Side-chain swaps in a nanobody designed against toxin YkfI

The target is toxin YkfI from Enterobacterales, possibly a single domain of it: MMQTQQFWQATASALLARHFGLTLNDTDLCDEACVDALQKAGIKPFEAINDLVDKYHLTHLDGAAYRPRSPYLTAADELIAGLEAGATLGFIGHP

The starting nanobody, numbered sequentially along its chain, is: DVQLVESGGGLVQPGGSLRLSCAASESLADIGILAWYRQGPGEQRELVAVIMWSDKQYYADSVKGRFTISRDNAKNMVYLLMSNLRPEDTAVYYCNRLSRDPWGQGTQVTVSS

Predicted structure:
């Protein structure tokens, strides 16, 4: 079922864009085989992206006016991104 | 290009234990996510375990509680410790960077009485 994989990838895309200004194509997460493997392992989008934070030393877009406690995403960040992703995917199918 | 070489397979009785090894040609600190896969007779290759760069570990439901993935960055090694082995664990086991070509030769694990 490709819709669950599609939702995973859309959520990852929203997280990358919102927090780091990146796209899927900037990462291995554009590779559907990679996404499928992560999803089948039960690894959530924010968890996979946190590994990229460690690999590439990513920092959040929101810098000067706010002092983030951690460079890592949380489950709450993903919940918000998932709502955005669900709205996008649910409303894209036009005749 | 990173080469990953699997070893440690063999013939083992049900209930037995075995440790597989995956040797990397480059520093594991630069590689990121590593995984073990397996392919049984007449089956598709399936994910078994993942170790993230942050050392978080994830497992397929069929092996949870029995298998442990670990790595030693100083030795450039990833391991799969398999306990309480069952005949259905019989497969060629591969280590890979999340389903990326090329695959190694794998190491055969056979669980038979």
């Amino acid at each position: 079922m490709m819709q669950t994989q599609q939702f995973w990838q859309a959520t990852a895309s929203a997280l990358l864009a919102r927090h780091f200004g990146l796209t899927l194509n900037d990462t291995d997460l554009c590779d559907e085989a990679c996404v499928d493997a992560l999803q089948k392992a039960g690894i959530k989008p924010f968890e996979a992206i946190n590994d990229l934070v460690d690999k590439y030393h990513l920092t959040h877009l929101d810098g000067a006016a706010y002092r983030p406690r951690s460079p890592y995403l949380t489950a709450a960040d993903e919940l918000i991104a998932g709502l955005e992703a669900g709205a996008t995917l649910g409303f894209i199918g036009h005749p | 290009d990173v080469q990953l070489v699997e070893s440690g397979g063999g013939l083992v009785q049900p209930g037995g234990s075995l440790r597989l090894s995956c040797a990397a040609s480059e520093s594991l600190a630069d590689i990121g996510i590593l995984a073990w896969y397996r392919q049984g007779p007449g089956e598709q290759r399936e994910l078994v375990a993942v170790i993230m760069w942050s050392d978080k570990q994830y497992y397929a439901d069929s092996v949870k509680g029995r298998f442990t993935i670990s790595r030693d960055n100083a030795k450039n090694m990833v391991y799969l410790l398999m306990s309480n082995l069952r005949p259905e664990d019989t497969a060629v086991y591969y280590c890979n960077r999340l389903s990326r070509d090329p695959w190694g030769q794998g190491t055969q694990v056979t669980v038979s009485s």

All structures and outcomes here are predictions, and none draws on a binding measurement.

The first variant combines p.Met52Tyr and p.Ser54His, both in the nanobody's CDR2 loop, and is disfavored by the calculation relative to the starting design. Each swap introduces an aromatic ring. Neither design can be placed reliably on the target, so contacts cannot explain the difference. The starting design remains the running best.

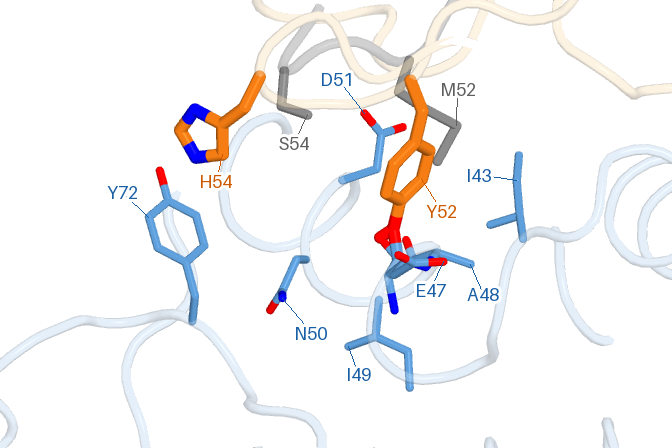
Close-up of p.Met52Tyr and p.Ser54His with target Ile43, Glu47 and Asp51, showing old side chains in gray, new ones in orange and target residues in blue. The close-ups each come from a single predicted structure, whose polar contacts are dashed; some don't hold up in repeat predictions, and the text doesn't count them.

Further along CDR2, p.Tyr58Phe with p.Tyr59Asn is disfavored. One swap removes a hydroxyl, and the other trades a ring for a short amide. The binding position is as uncertain as before, leaving no structural explanation, and neither swap is kept.

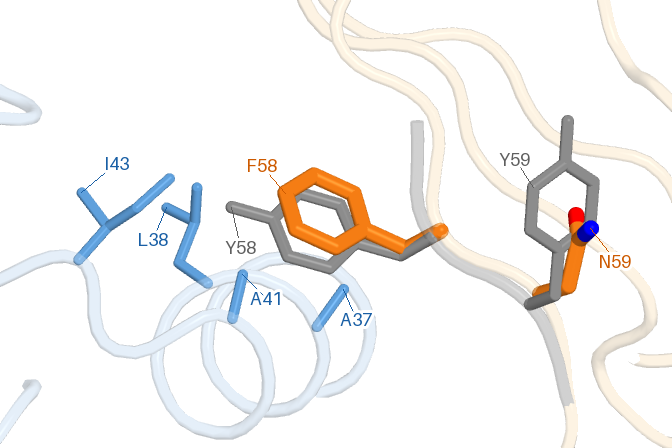
The swaps p.Tyr58Phe and p.Tyr59Asn with target Ala37, Leu38, Ala41 and Ile43, the old binder overlaid on the new pose.

The calculation favors the CDR2 pair p.Met52Leu and p.Gln57Pro over the starting design. The nanobody now takes up a defined position, with its Leu52 against target Ile43 and Asp51. Leucine is branched and less flexible than methionine, which may suit the hydrophobic surface of Ile43. Pro57 makes no consistent contact with the target but could help by stiffening the loop, so the credit cannot be assigned to either alone. Both swaps are carried forward in the new running best.

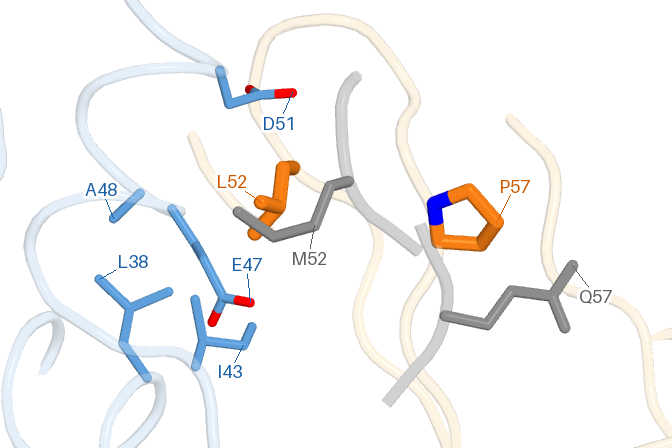
The swaps p.Met52Leu and p.Gln57Pro with target Leu38, Ile43, Glu47 and Asp51.

Pairing p.Ser54Pro in CDR2 with p.Leu98Met in CDR3 gives a strongly disfavored variant. In the running best, the nanobody's Ser54 hydrogen-bonds to target Asp51 through both backbone and side chain and lies against target Asp54 and Lys55, while its Leu98 rests on target Cys34 and Ala37. The variant has no dependable placement. Proline lacks both the backbone NH and the hydroxyl that serine can offer a carboxylate, a plausible cause, although the methionine may contribute.

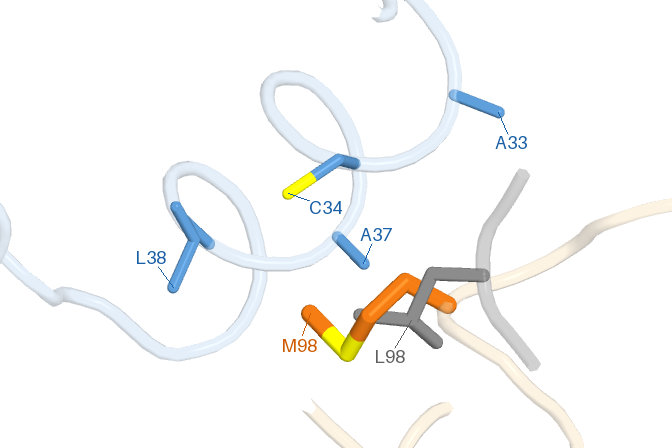
The swap p.Leu98Met with target Ala33, Cys34, Ala37 and Leu38.

A variant carrying p.Ser54Thr and the CDR3 swap p.Ser99His is disfavored by a wide margin, and its position on the target is unresolved. Threonine keeps a hydroxyl, but its extra methyl group may disturb the serine's fit against target Asp51. The nanobody's Ser99 has no stable target contact to lose, though a histidine there could crowd the interface or alter the loop.

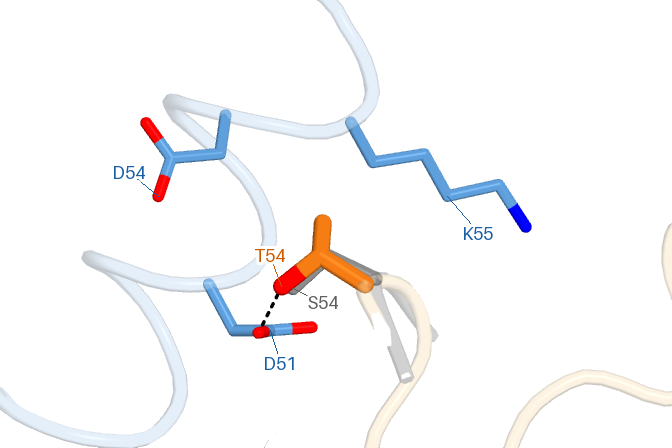
The swap p.Ser54Thr with target Asp51, Asp54 and Lys55.

With p.Ser54Lys and p.Tyr58Pro, the calculation strongly disfavors the design. Lysine might seem a natural partner for target Asp51 and Asp54, but it is far longer than serine, and target Lys55 is also close. Proline removes the tyrosine ring that lies against target Ile43 and constrains the backbone directly after the nanobody's Pro57. No reliable complex emerges, and either swap could be responsible.

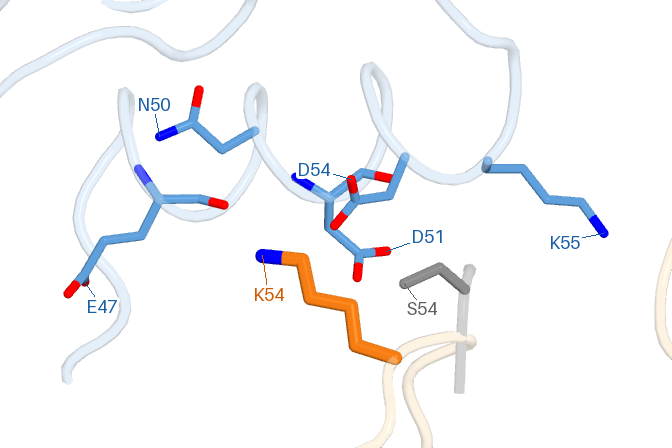
The swap p.Ser54Lys with target Glu47, Asp51, Asp54 and Lys55, the variant overlaid on the earlier design's pose.

The adjacent CDR2 swaps p.Trp53Ile and p.Ser54Phe are heavily disfavored. In the running best, the nanobody's Trp53 spreads across target Asp28, Leu29, Ala48, Asp51, Leu52 and Lys55, with a hydrogen bond to Asp28 and another from its backbone to Asp51. Isoleucine cannot cover as much surface, and phenylalanine replaces the serine hydroxyl with a nonpolar ring. Together these changes probably explain why the variant's placement is uncertain.

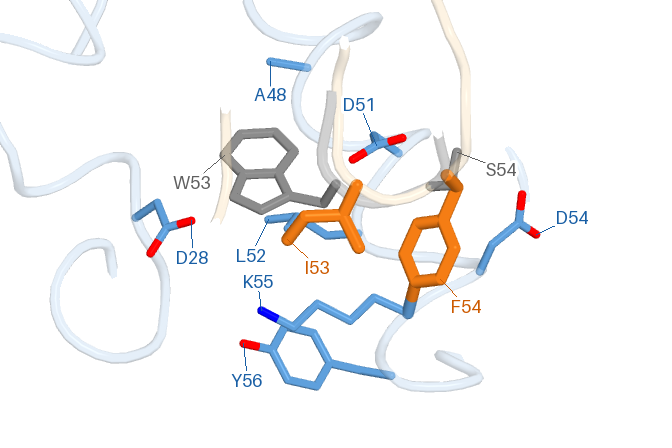
The swaps p.Trp53Ile and p.Ser54Phe with target Asp28, Ala48, Asp51, Leu52 and Lys55.

Combining the CDR1 swap p.Ile33Ser with p.Ser54Phe is strongly disfavored as well. The nanobody's Ile33 makes a hydrophobic contact with target Leu38 that a small, polar serine would be unlikely to maintain. The binding position is lost even with Trp53 intact, which adds to the suspicion that phenylalanine is a poor partner for target Asp51, without isolating its effect.

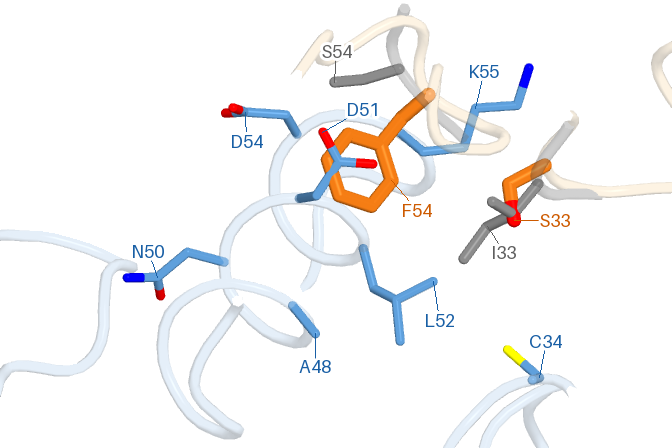
The swaps p.Ile33Ser and p.Ser54Phe with target Cys34, Asp51, Asp54 and Lys55, the variant overlaid on the earlier design's pose.

The aromatic exchanges p.Trp53Tyr and p.Tyr58Phe are disfavored by the calculation. The nanobody keeps a defined position but shifts. Its Tyr53 retains the backbone hydrogen bond to target Asp51 and lies against Asp54 and Lys55, giving up the tryptophan's reach toward Asp28 and the hydrophobic residues nearby. Its Phe58 touches target Glu47 as well as Ile43.

In this shifted pose, the nanobody's Asp30 gains a backbone hydrogen bond to target Lys55, its Val50 meets target Ile43, and its Lys56 forms a salt bridge with target Glu47. Meanwhile, its Ile33, Leu52 and Ser54 lose contact with target Leu38, Ile43 and Lys55, respectively. The gains apparently fail to offset the losses, and the running best is unchanged.

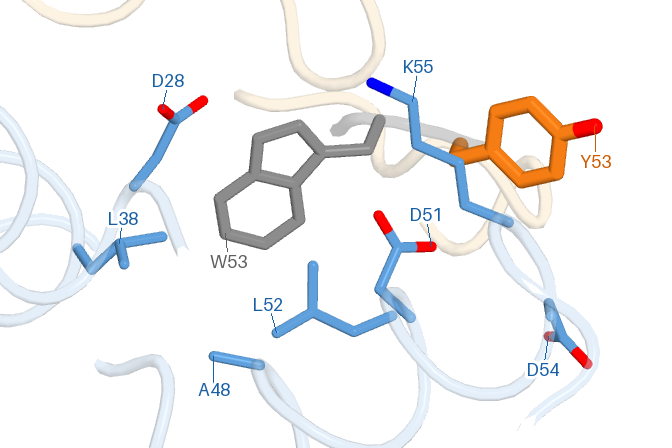
The swap p.Trp53Tyr with target Asp28, Asp51, Asp54 and Lys55.

The calculation sharply disfavors p.Lys56Pro in CDR2 together with p.Leu98Trp in CDR3, and cannot settle on a placement. The nanobody's Lys56 only grazes target Asp51 in the running best, but proline removes a positive charge near an acidic surface and restricts the loop. Tryptophan may also be too bulky for the spot that leucine occupies against target Cys34 and Ala37.

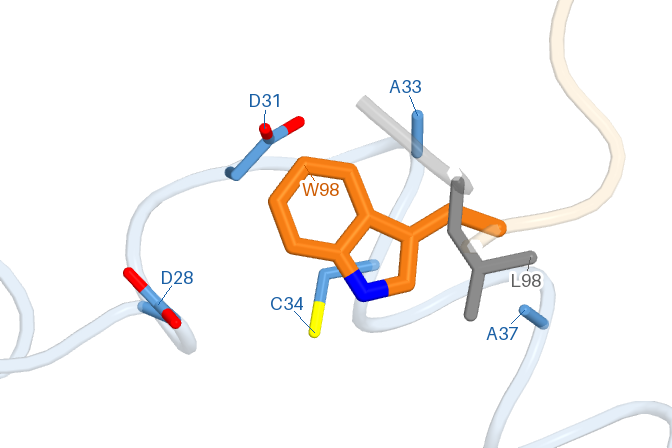
The swap p.Leu98Trp with target Asp31, Ala33, Cys34 and Ala37.

Introducing p.Trp53His and p.Lys56Tyr leaves the design strongly disfavored. Histidine can form hydrogen bonds, but it is smaller and more polar than tryptophan and would probably cover less of the surface around target Ala48 and Leu52. Tyrosine removes the lysine's charge near target Asp51. The modelled complex is too uncertain to show what either new ring does.

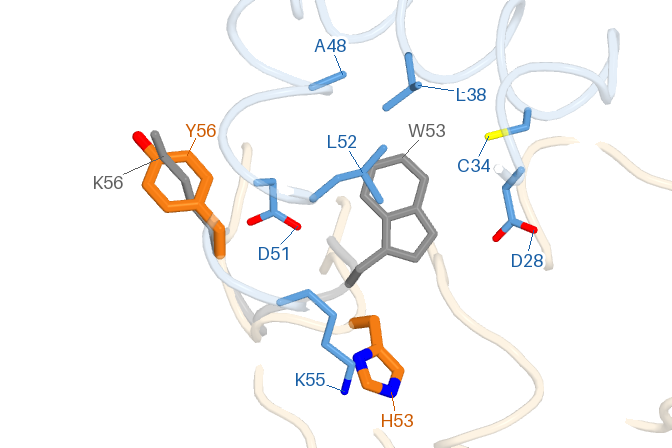
The swaps p.Trp53His and p.Lys56Tyr with target Asp28, Asp51, Leu52 and Lys55, the variant overlaid on the earlier design's pose.

Next, p.Leu52Phe with p.Leu98Asn is greatly disfavored and yields no trustworthy pose. Phenylalanine may be too large for the leucine's place against target Ile43 and Asp51. Asparagine is close to leucine in shape, but brings a polar amide to the largely nonpolar patch at target Cys34 and Ala37.

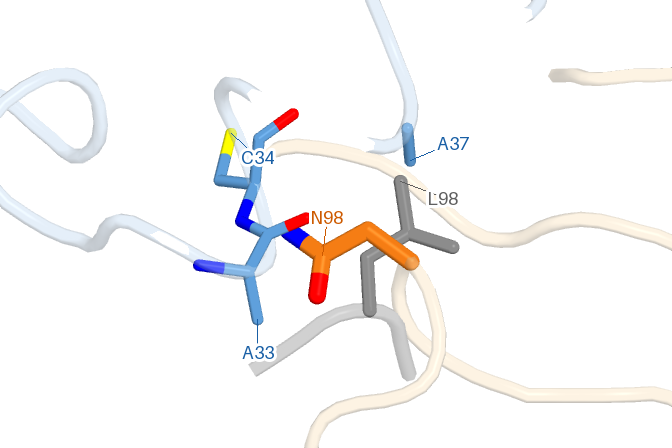
The swap p.Leu98Asn with target Ala33, Cys34 and Ala37, the variant overlaid on the earlier design's pose.

For p.Trp53Met with p.Ser99Lys, the calculation strongly disfavors the variant. Methionine is hydrophobic, yet lacks the broad, flat face that tryptophan lays against the target around Asp51 and Lys55. Lysine adds length and charge at a CDR3 position with no persistent target contact. The nanobody can no longer be positioned with certainty, and the loss of the ring is the likelier, though unproven, cause.

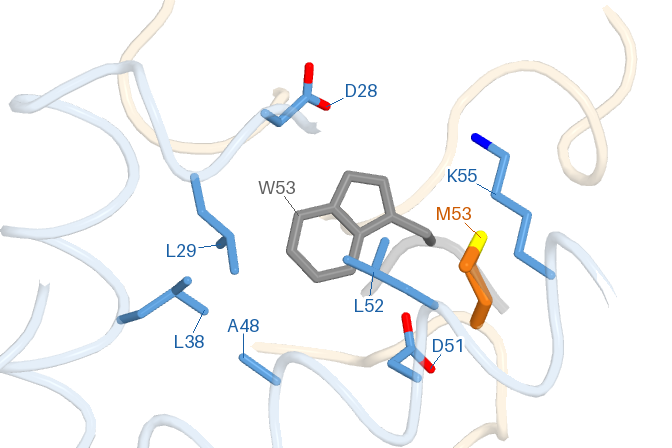
The swap p.Trp53Met with target Asp28, Leu29, Asp51, Leu52 and Lys55.

The CDR2 combination of p.Val50Trp and p.Leu52Asn is disfavored by a large margin. The nanobody's Val50 only just reaches target Ala41, and a much larger side chain might extend that contact or hold the surfaces apart. Asparagine, meanwhile, takes a hydrophobic partner away from target Ile43. With no credible pose for the variant, these effects cannot be separated.

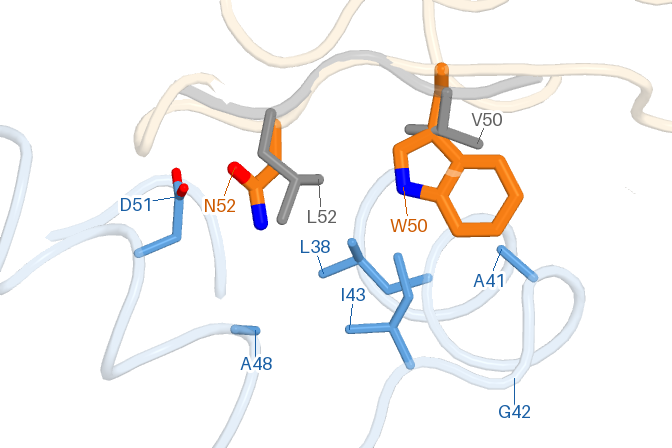
The swaps p.Val50Trp and p.Leu52Asn with target Leu38, Ala41, Ile43 and Asp51, the variant overlaid on the earlier design's pose.

When p.Leu52Val accompanies p.Ser54Pro, the variant is strongly disfavored and its placement is in doubt. Valine is shorter than leucine and may fall short of target Ile43, while proline again removes the hydrogen-bond donors facing target Asp51. Because proline has already appeared in a strongly disfavored variant, this result says little about valine itself.

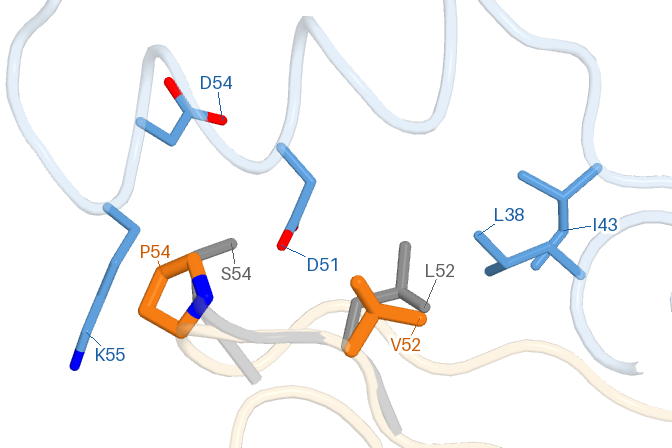
The swaps p.Leu52Val and p.Ser54Pro with target Ile43, Asp51, Asp54 and Lys55, the variant overlaid on the earlier design's pose.

The calculation heavily disfavors p.Leu52Phe combined with p.Leu98Ile. Both positions stay hydrophobic, yet no well-defined complex is predicted. Shape may therefore matter: the phenylalanine ring could crowd target Ile43, and isoleucine, which branches closer to the backbone, could fit differently against target Cys34 and Ala37.

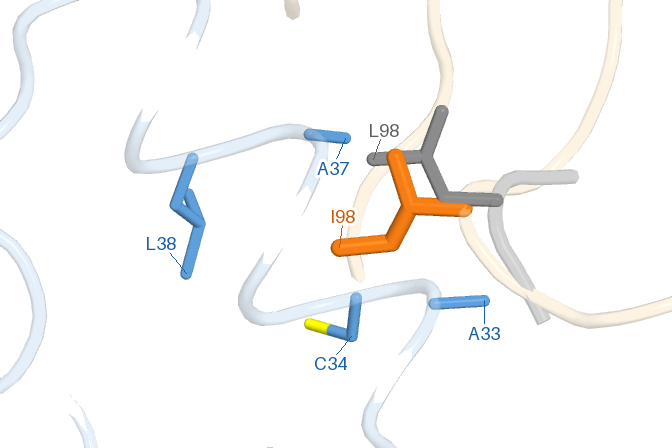
The swap p.Leu98Ile with target Ala33, Cys34, Ala37 and Leu38, the variant overlaid on the earlier design's pose.

Pairing p.Leu34Met in CDR1 with p.Tyr58Gly in CDR2 gives a variant that the calculation strongly favors. Neither leucine nor methionine at nanobody position 34 makes lasting contact with the target. At position 58, the tyrosine's contact with target Ile43 gives way to a glycine that merely brushes Ala41 and Ile43. The nanobody shifts, bringing its framework residue Leu47 against target Ala37 and Lys40 and its Val50 more firmly against target Ala41. Its Ile33 leaves target Leu38, and its Trp53 loses both packing and hydrogen bonding with target Asp28.

Removing the ring may let the nanobody settle closer to the target around Ala41, although an indirect effect of the methionine cannot be excluded. Both swaps are carried forward, and this variant becomes the running best.

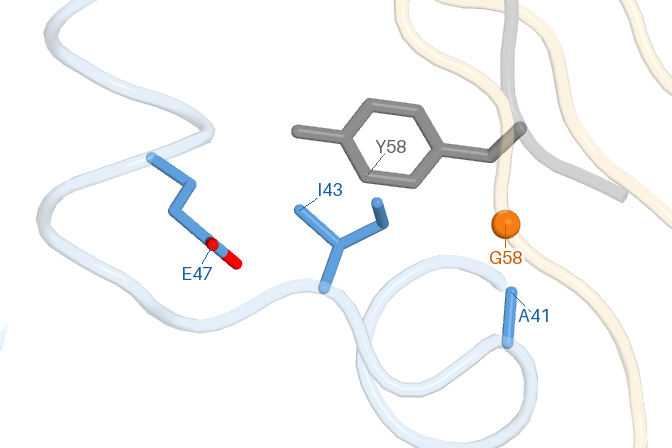
The swap p.Tyr58Gly with target Ala41, Ile43 and Glu47.

Against this running best, p.Leu52Gly with p.Ser54Tyr is strongly disfavored. Glycine removes the side chain that contacts target Ile43 and Asp51. Tyrosine has a hydroxyl, but probably holds it too far from the backbone to reproduce the serine's hydrogen bond to target Asp51. The variant cannot be placed reliably.

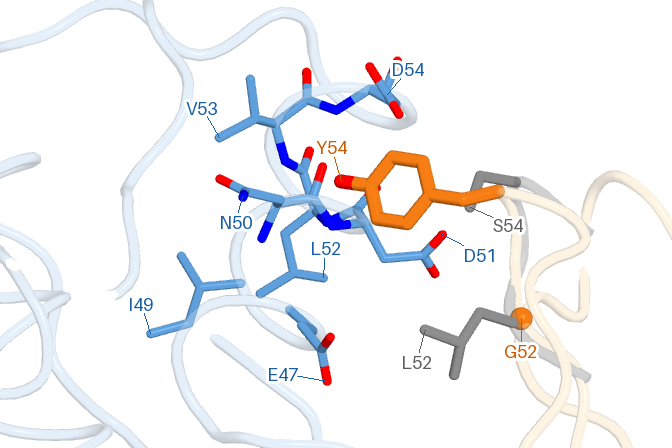
The swaps p.Leu52Gly and p.Ser54Tyr with target Glu47, Asn50, Asp51 and Asp54, the variant overlaid on the earlier design's pose.

The CDR1 swap p.Ala29Leu together with p.Leu52Ile is sharply disfavored by the calculation, and the binding position becomes uncertain. The nanobody's Ala29 lightly touches target Lys55, where a leucine may lack room. Isoleucine preserves the size and hydrophobicity of leucine, but its different branching may spoil the fit against target Ile43 and Asp51. Neither swap is kept.

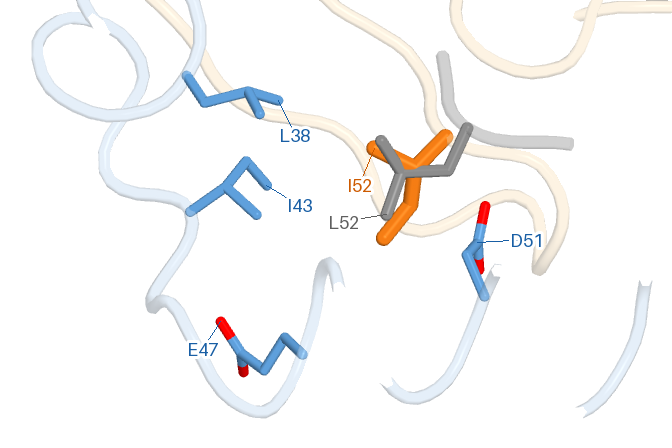
The swap p.Leu52Ile with target Leu38, Ile43, Glu47 and Asp51.

The best design overall carries p.Leu34Met, p.Met52Leu, p.Gln57Pro and p.Tyr58Gly. The calculation strongly favors it over the starting design and predicts its interface with confidence. Its sequence is: DVQLVESGGGLVQPGGSLRLSCAASESLADIGIMAWYRQGPGEQRELVAVILWSDKPGYADSVKGRFTISRDNAKNMVYLLMSNLRPEDTAVYYCNRLSRDPWGQGTQVTVSS

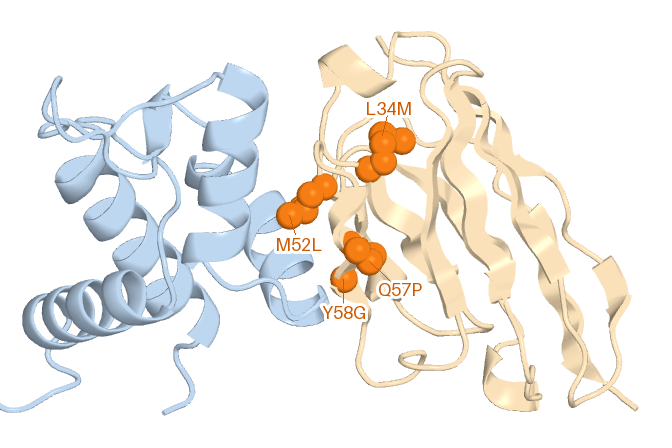
The whole final complex, with the target in pale blue, the nanobody in pale orange and the side chains that differ from the start as orange spheres.

The predictions favor a binder that covers YkfI's hydrophobic surface with moderately sized aliphatic side chains. In the best design, the nanobody's Leu47 lies against target Ala37, Lys40 and Ala41, its Val50 against Ala37, Ala41 and Ile43, its Leu52 against Ile43 and Asp51, and its Leu98 against Cys34. Its Tyr59 also forms a hydrogen bond between its own backbone and that of target Ala41. Glycine at the neighboring position 58, which arrives with Met34, may permit this close approach.

On the polar side, the predictions favor closely placed hydrogen-bond donors for target Asp51, supplied by the backbones of the nanobody's Trp53 and Ser54 and by the small serine side chain. The broad Trp53 ring rests against target Asp54 and Lys55, and its earlier bond to target Asp28 appears dispensable. The nanobody's Lys56 and Arg100 provide positive charges for salt bridges with target Glu47 and Asp31, respectively, and its Asp30 makes a backbone hydrogen bond with target Lys55.

The predictions argue against proline or larger side chains at nanobody position 54, smaller side chains at 53, and departures from leucine at 52 or 98, even to other hydrophobic residues. Because every variant contains two swaps, these preferences are inferred from recurring patterns, and no single swap's effect is isolated.